User: The target is a bacterial sulfurtransferase, possibly one domain of it: MGFWDFIFGAKKRQIQLFLENDAVILDVRTKKEFDAGAIPNSVHVPLQDLHNHIDKLKAMNTAFVVCCEAGVRASKAVKFLNINNIEATNGGGWHSLAKNYNLMN
The starting binder is this nanobody: EVQLVESGGGLVQPGRSLTLSCAASGFDDDNYGMGWYRQAPGKQRELVAAIFDGITEYADSVKGRFTISRDNAKNSIYLQMNSLRPEDTALYYCAAREEGADDLYWGQGTQVTVSS

Structure prediction before any mutation:
């Protein structure tokens, strides 16, 4: 197993474990982006509003796979959620996440 | 277009430290891994360290001496090289690889020379 295969494989295993344990998809894109297309059953909270929704997200008692358009906003969101003791992992861009884990069904 | 720009190379004495930097631009998202390769004269280019989403791997020859880190806000990675040895002398290349692809992006390289 090469270095790249190990590193990418470790991320894939983490996301798979989250999804197997019923993690919720959290989409942190703008409303306009979300309305144009999104993963079914995902929760939508734009990144700039995330701080206002922490208590609500905690009350869900679940882990999150966070996505956005390109992954950068999702990375920021994951950091903020983890600091607030909400379990989250970066799912990257929503289209690739949906494709790679067959989430459009 | 994707660009990787290395900096921080130089001449150092054995046992000293050096930090390499690489700035990435031109990617559409952050769903790519980054790493450092090195090539000594007459040898094949070898992977030194790689990082993706906080997960790191190192070549055995540098474990415990080198540390890779990533700042996604700056689209940059760093290689902290401690306890440098003459055998660490090489041209160091920044590289990036998109998940699921075989293609690698390469920087121009930065020279590290460890000599008395």
């Amino acid at each position: 197993m090469g270095f790249w295969d190990f590193i990418f494989g470790a991320k894939k295993r983490q996301i798979q474990l989250f999804l197997e344990n019923d993690a919720v998809i959290l989409d942190v894109r703008t409303k306009k982006e979300f309305d144009a297309g999104a993963i079914p059953n995902s929760v939508h909270v734009p990144l700039q509003d995330l701080h206002n929704h922490i208590d609500k997200l905690k009350a869900m008692n679940t882990a999150f796979v966070v996505c956005c358009e390109a992954g950068v906003r999702a990375s920021k969101a994951v950091k903020f959620l983890n600091i607030n003791n909400i379990e989250a992992t970066n799912g990257g861009g929503w289209h690739s996440l949906a494709k790679n884990y067959n989430l459009m069904n | 277009e994707v660009q990787l720009v290395e900096s921080g190379g130089g001449l150092v004495q054995p046992g000293r430290s050096l930090t390499l930097s690489c700035a990435a631009s031109g990617f559409d998202d952050d769903n790519y891994g980054m790493g450092w390769y090195r090539q000594a004269p007459g040898k094949q280019r070898e992977l030194v360290a790689a990082i993706f989403d906080g997960i790191t791997e190192y070549a055995d020859s540098v474990k415990g001496r080198f540390t890779i880190s990533r700042d996604n806000a700056k689209n940059s990675i760093y290689l902290q090289m401690n306890s440098l040895r003459p055998e660490d002398t090489a041209l160091y290349y920044c590289a990036a690889r998109e998940e699921g692809a075989d293609d690698l992006y390469w920087g121009q390289g930065t020279q590290v020379t460890v000599s008395s």
How does it sit on the target?

Expert: Every structure and effect described here comes from computational prediction, not measurement. Numbering is sequential along each chain, without an antibody scheme.

The nanobody mainly covers a helical stretch near the target's N-terminus. Its framework Y37 hydrogen-bonds to target W4, which binder A50, R97 and L104 also surround. Binder L47 and A59 meet target F3, while F52, I55 and E57 in CDR2 spread over target F3, F6, I7, F8, A10 and K11. In CDR3, R97 and E99 reach target F8. Elsewhere, binder D29 rests on target loop residue A70, and binder N72 hydrogen-bonds to target S75.

User: Call the best design so far the reference. Where does E57D/L104F stand relative to it?

Expert: Level in predicted binding, so the start remains the reference. The shorter D57 still meets target F3, F6 and I7, and F104 lies against target W4 as leucine does.

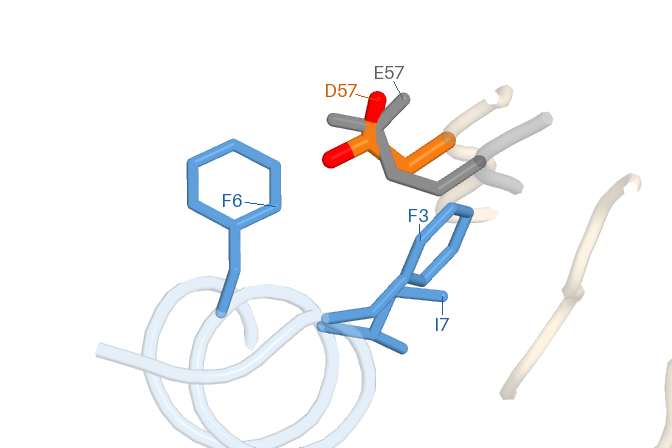
E57D is shown with target F3, F6 and I7, with the old side chain gray, the new one orange and target residues blue. Here and below, any dashes link polar atoms that lie close in one sampled model; a bond that most other predictions lack is treated as absent in the text.

User: Does D30N/Y58E bind less or more avidly than the reference?

Expert: About equally, as modelled, and neither replacement is kept. Position 30 in CDR1 goes from grazing target V72 and S75 to grazing A70, G71 and V72. Position 58 stays marginal to target F3. Binder D53 gains contact with target N90, without evident benefit.

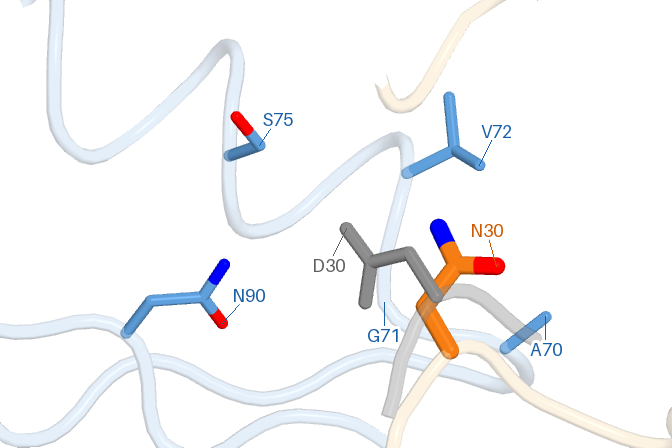
D30N is shown with target A70, G71, V72, S75 and N90.

User: Is G33I bad news for binding?

Expert: Yes, it is predicted to be worse and is dropped. G33 in CDR1 lies at the edge of target W4 and F8, and the variant cannot be placed reliably. A branched side chain may not fit beside those rings.

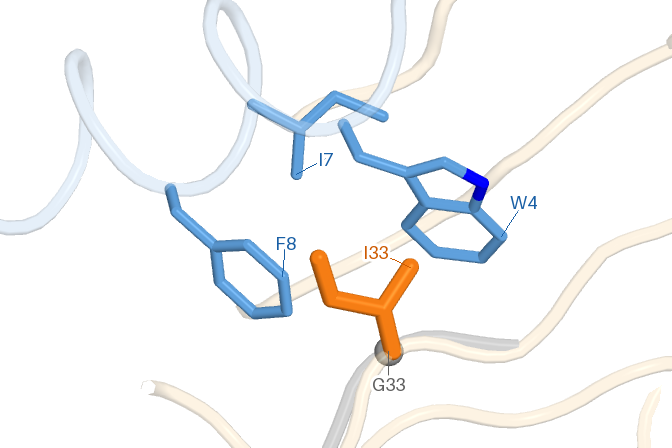
G33I is laid onto the earlier design's pose, beside target W4, I7 and F8.

User: Is D29W/G33Y favourable or unfavourable for binding?

Expert: Unfavourable in the prediction, so the reference stands. Binder D29 normally rests on target A70, with G33 near target W4 and F8. The variant's pose is uncertain, and either large ring could be responsible.

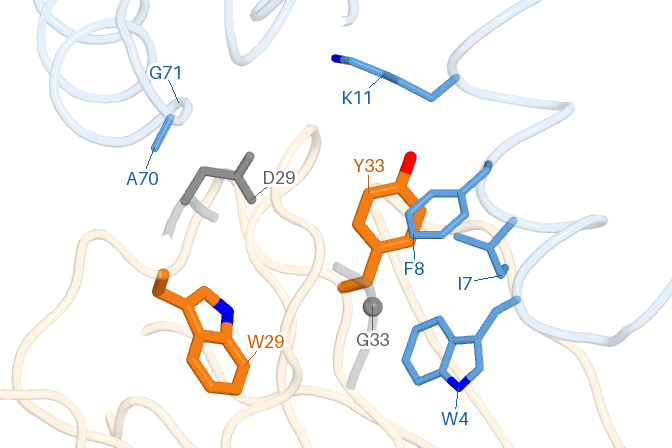
G33Y and D29W are shown with target W4, I7, F8, K11, A70 and G71.

User: Where does D30N alone stand?

Expert: Level with the reference in computed binding, and it is not kept. The amide only brushes target A70 and V72, much as the acid brushes V72 and S75, so the charge seems to matter little.

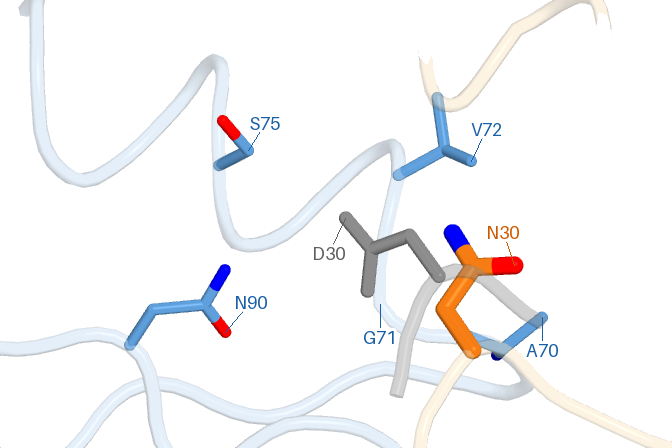
D30N is shown near target A70, G71, V72, S75 and N90.

User: Does G54T/E99D bind less or more avidly?

Expert: Far more avidly, by prediction, and it becomes the reference. Position 54 in CDR2 has no lasting target contact before or after, and the shortened acid at 99 still lies against target F8. These contacts do not explain the gain, and neither replacement can be credited alone.

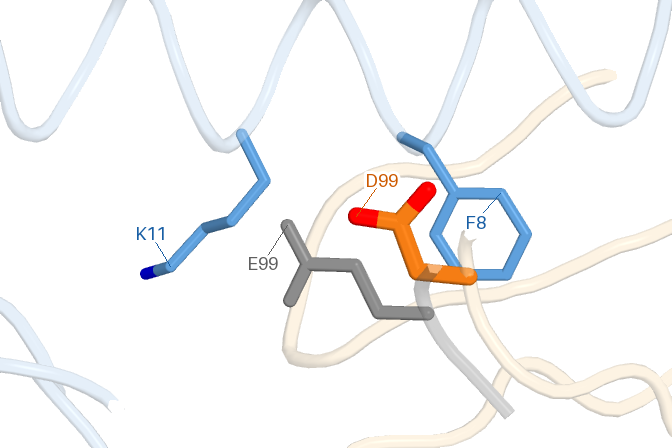
E99D is shown with target F8 and K11.

User: Is D30W bad news?

Expert: No, it is good news for predicted binding and is carried forward. In the reference, D30 now touches target G71 and makes a backbone-to-backbone hydrogen bond with target A70. Tryptophan keeps both and adds target K11, V72, N90 and G92. Its broad ring probably helps by spanning the target's loops and helix.

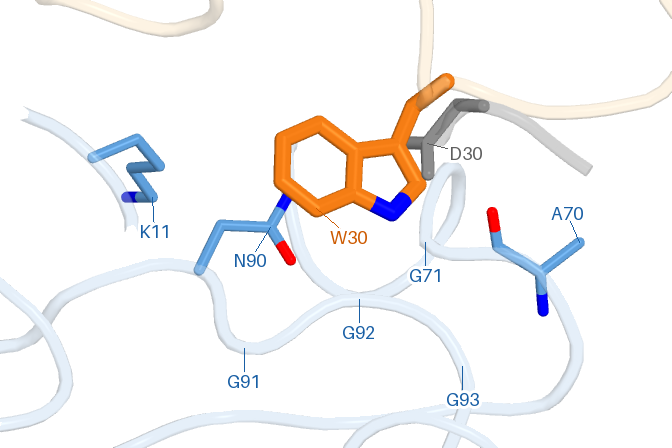
D30W is shown with target K11, A70, G71, N90, G91, G92 and G93.

User: Is E57I/R97Y favourable or unfavourable?

Expert: Unfavourable for modelled binding, so it is dropped. I57 keeps target F6 and I7 but loses F3. Y97 adds target M1 and F8 to arginine's contact with W4, while binder W30 loses target K11. The losses may outweigh the new aromatic contacts, though this round cannot separate the replacements.

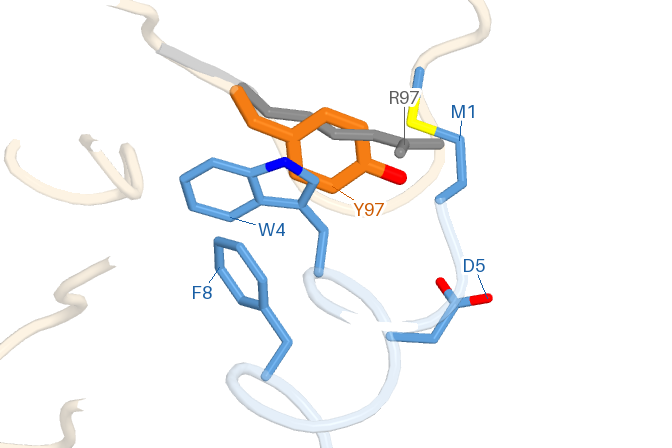
R97Y is shown with target M1, W4, D5 and F8.

User: Where does W30E/G35F stand?

Expert: Far behind the reference in the prediction, and it is discarded. No dependable pose emerges. The pair removes the tryptophan covering the target loops and puts a ring where binder G35 skims target W4, so lost packing and crowding are both plausible.

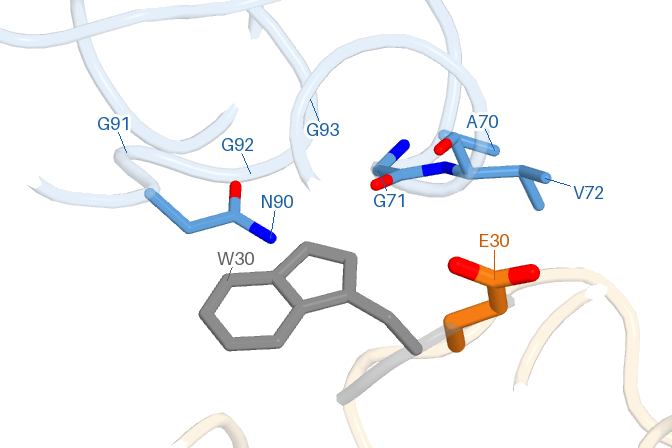
W30E is shown with target A70, G71, V72, N90, G91, G92 and G93.

User: Does G35F/R97K bind less or more avidly?

Expert: Far less avidly, as computed, so the reference holds. F35 presses against target W4 and F8, and K97 trades target W4 for F8 and a salt bridge with D5. However, binder Y37 loses its hydrogen bond to target W4, and binder E57 loses target F3. The added ring may disturb the existing fit around W4.

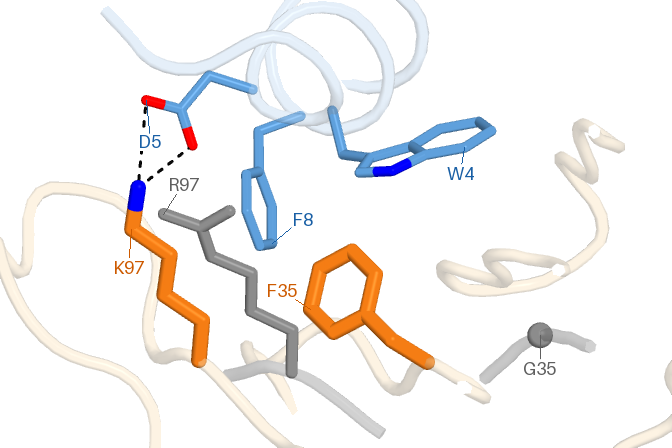
R97K and G35F are shown with target W4, D5 and F8.

User: Is W30Y bad news?

Expert: Yes, binding is expected to weaken, so W30 stays. Tyrosine retains only target V72, losing K11, G71, N90, G92 and the backbone bond to A70. Being aromatic seems insufficient here, and tryptophan's larger double ring probably matters.

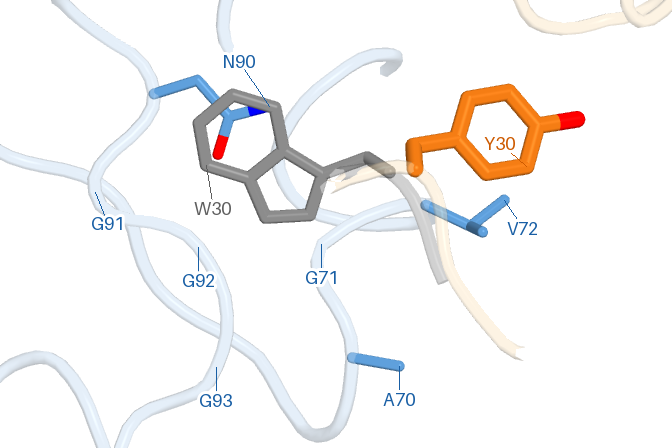
W30Y is shown with target A70, G71, V72, N90, G91, G92 and G93.

User: Is W30P/D53Y favourable or unfavourable?

Expert: Strongly unfavourable by prediction, and it is not kept. Proline loses tryptophan's contacts, and Y53 gives up the packing and salt bridge that binder D53 makes with target K11. The pose shifts, and binder D29 leaves target A70. Proline's constrained backbone and the missing charge could each contribute.

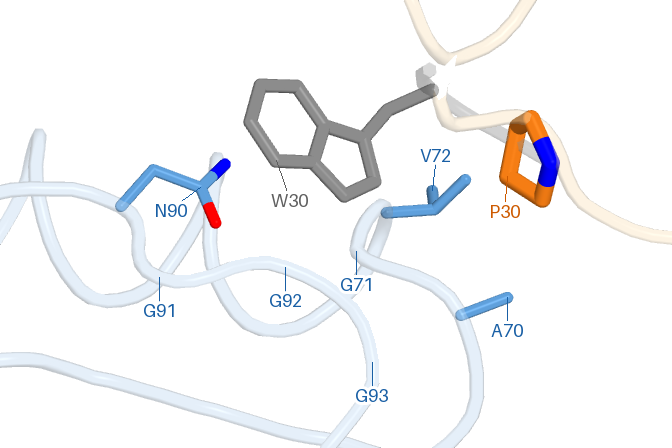
W30P is shown with target A70, G71, V72, N90, G91, G92 and G93.

User: Where does G33Y/A95L stand?

Expert: Far behind in modelled binding, leaving the reference unchanged. Both original residues are small and lightly touch target W4, with G33 also near target F8. Enlarging them may crowd those rings, but there is no trustworthy pose to confirm it.

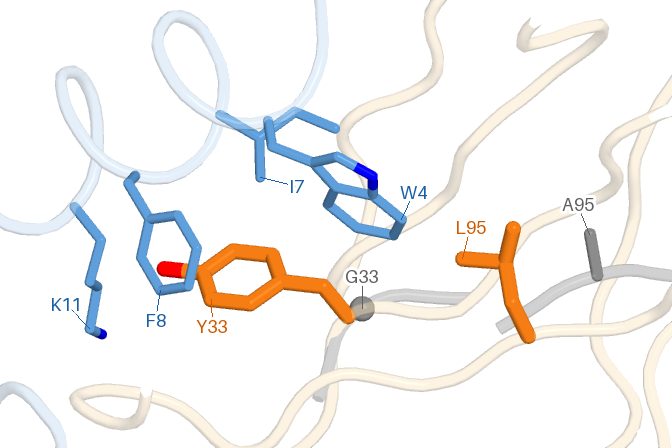
G33Y and A95L are shown with target W4, I7, F8 and K11.

User: Does G33N/R97Y bind less or more avidly?

Expert: Far less avidly in the prediction, so it is dropped. Both positions border target W4 in the reference, and the variant's placement is unresolved. Every replacement of G33 so far accompanies a setback, suggesting a need for glycine's size or flexibility, although R97Y also appears in an earlier losing pair.

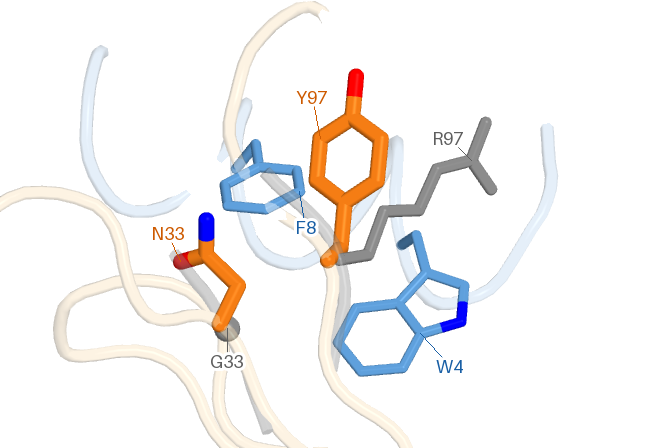
R97Y and G33N are laid onto the earlier design's pose, beside target W4 and F8.

User: Is E98R bad news?

Expert: No, it is good news for computed binding and joins the reference. Either residue at this CDR3 position only grazes target F8, and binder N72 loses its hydrogen bond to target S75, so these contacts do not explain the gain. The charge reversal might act indirectly through the loop's shape.

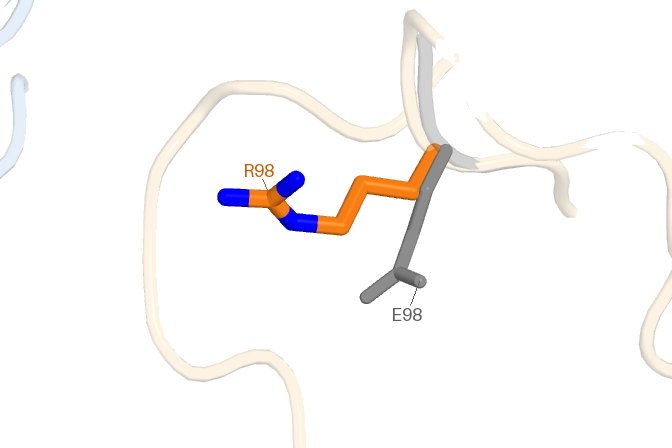
E98R is shown with no target residue close enough to be drawn.

User: Is N31R/F52L favourable or unfavourable?

Expert: Strongly unfavourable, as modelled, and it is discarded. Position 31 stays peripheral to target F8, and L52 meets target I7, F8 and K11 as phenylalanine does, but binder D29 loses target A70. Leucine may fill that surface less well, or arginine may unsettle CDR1.

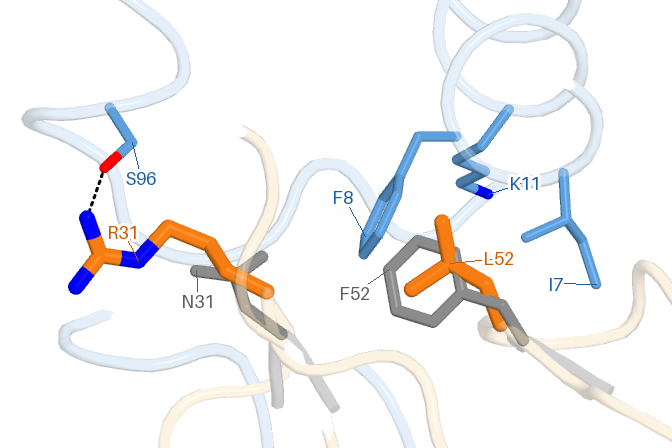
F52L and N31R are shown with target I7, F8, K11 and S96.

User: Where does D29L stand?

Expert: Behind the reference in predicted binding, so D29 stays. Leucine loses aspartate's contact with target A70 and finds no steady partner, although binder L47 gains target W4. A short polar side chain may suit this loop edge better.

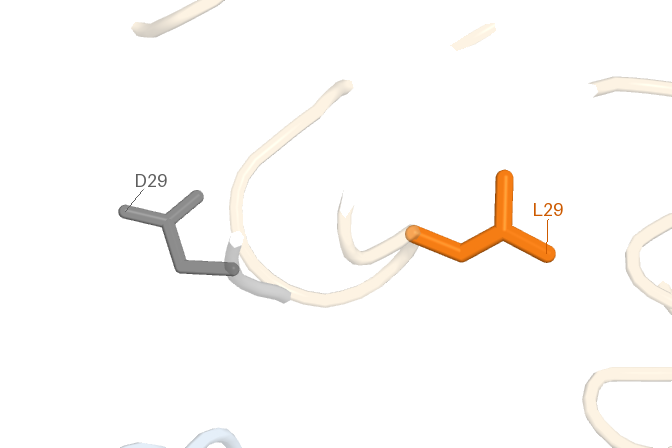
D29L is shown with the old binder laid onto the new pose and no target residue close enough to be drawn.

User: Does W30D/I55V bind less or more avidly?

Expert: Far less avidly, by prediction, and neither is kept. V55 preserves isoleucine's contacts with target I7, A10 and K11. D30 keeps target G71 and the backbone bond to A70 but loses K11, N90 and G92. Given the earlier gain from D30W alone, losing tryptophan is the likelier cause.

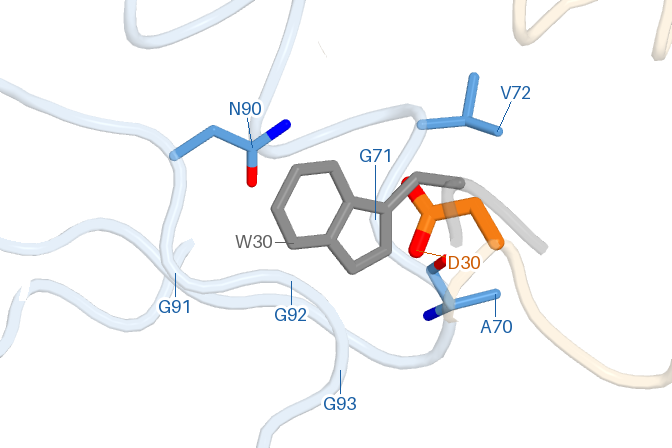
W30D is shown with target A70, G71, V72, N90, G91, G92 and G93.

User: Which design is best overall?

Expert: The one carrying D30W/G54T/E98R/E99D: EVQLVESGGGLVQPGRSLTLSCAASGFDDWNYGMGWYRQAPGKQRELVAAIFDTITEYADSVKGRFTISRDNAKNSIYLQMNSLRPEDTALYYCAARRDGADDLYWGQGTQVTVSS
It is predicted to bind far better than the start, with moderate confidence in its interface.

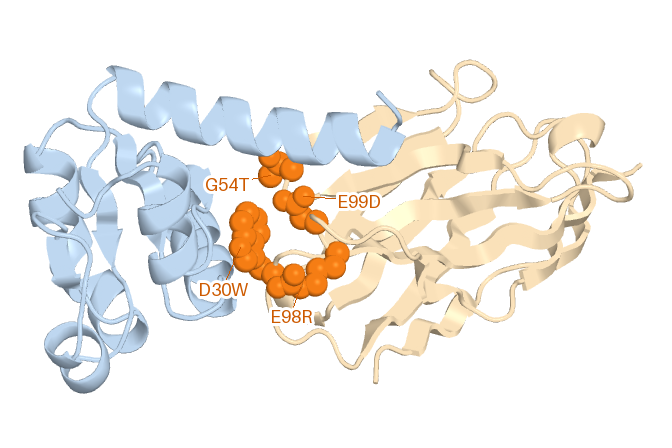
The whole final complex is shown with the target pale blue, the binder pale orange and side chains that differ from the start as orange spheres.

User: What does this target want from a binder?

Expert: The predictions favour a largely hydrophobic cover for its N-terminal helix. Binder Y37 hydrogen-bonds to target W4, with A50 and L104 alongside. Binder L47 and E57 meet target F3, and F52 and I55 cover the patch around target I7. Complementary charges line this surface: in the final model, binder D53, R97 and D99 form salt bridges with target K11, D5 and K12, respectively.

At the target's loops, the predictions favour tryptophan at binder position 30 and aspartate at 29. They also favour R98 and the T54/D99 pair, for less clear reasons.

They argue against shrinking W30 or replacing G33. Bulk at binder positions 35 and 95 and replacements of F52, D53 or R97 also look risky, though that evidence comes only from paired replacements.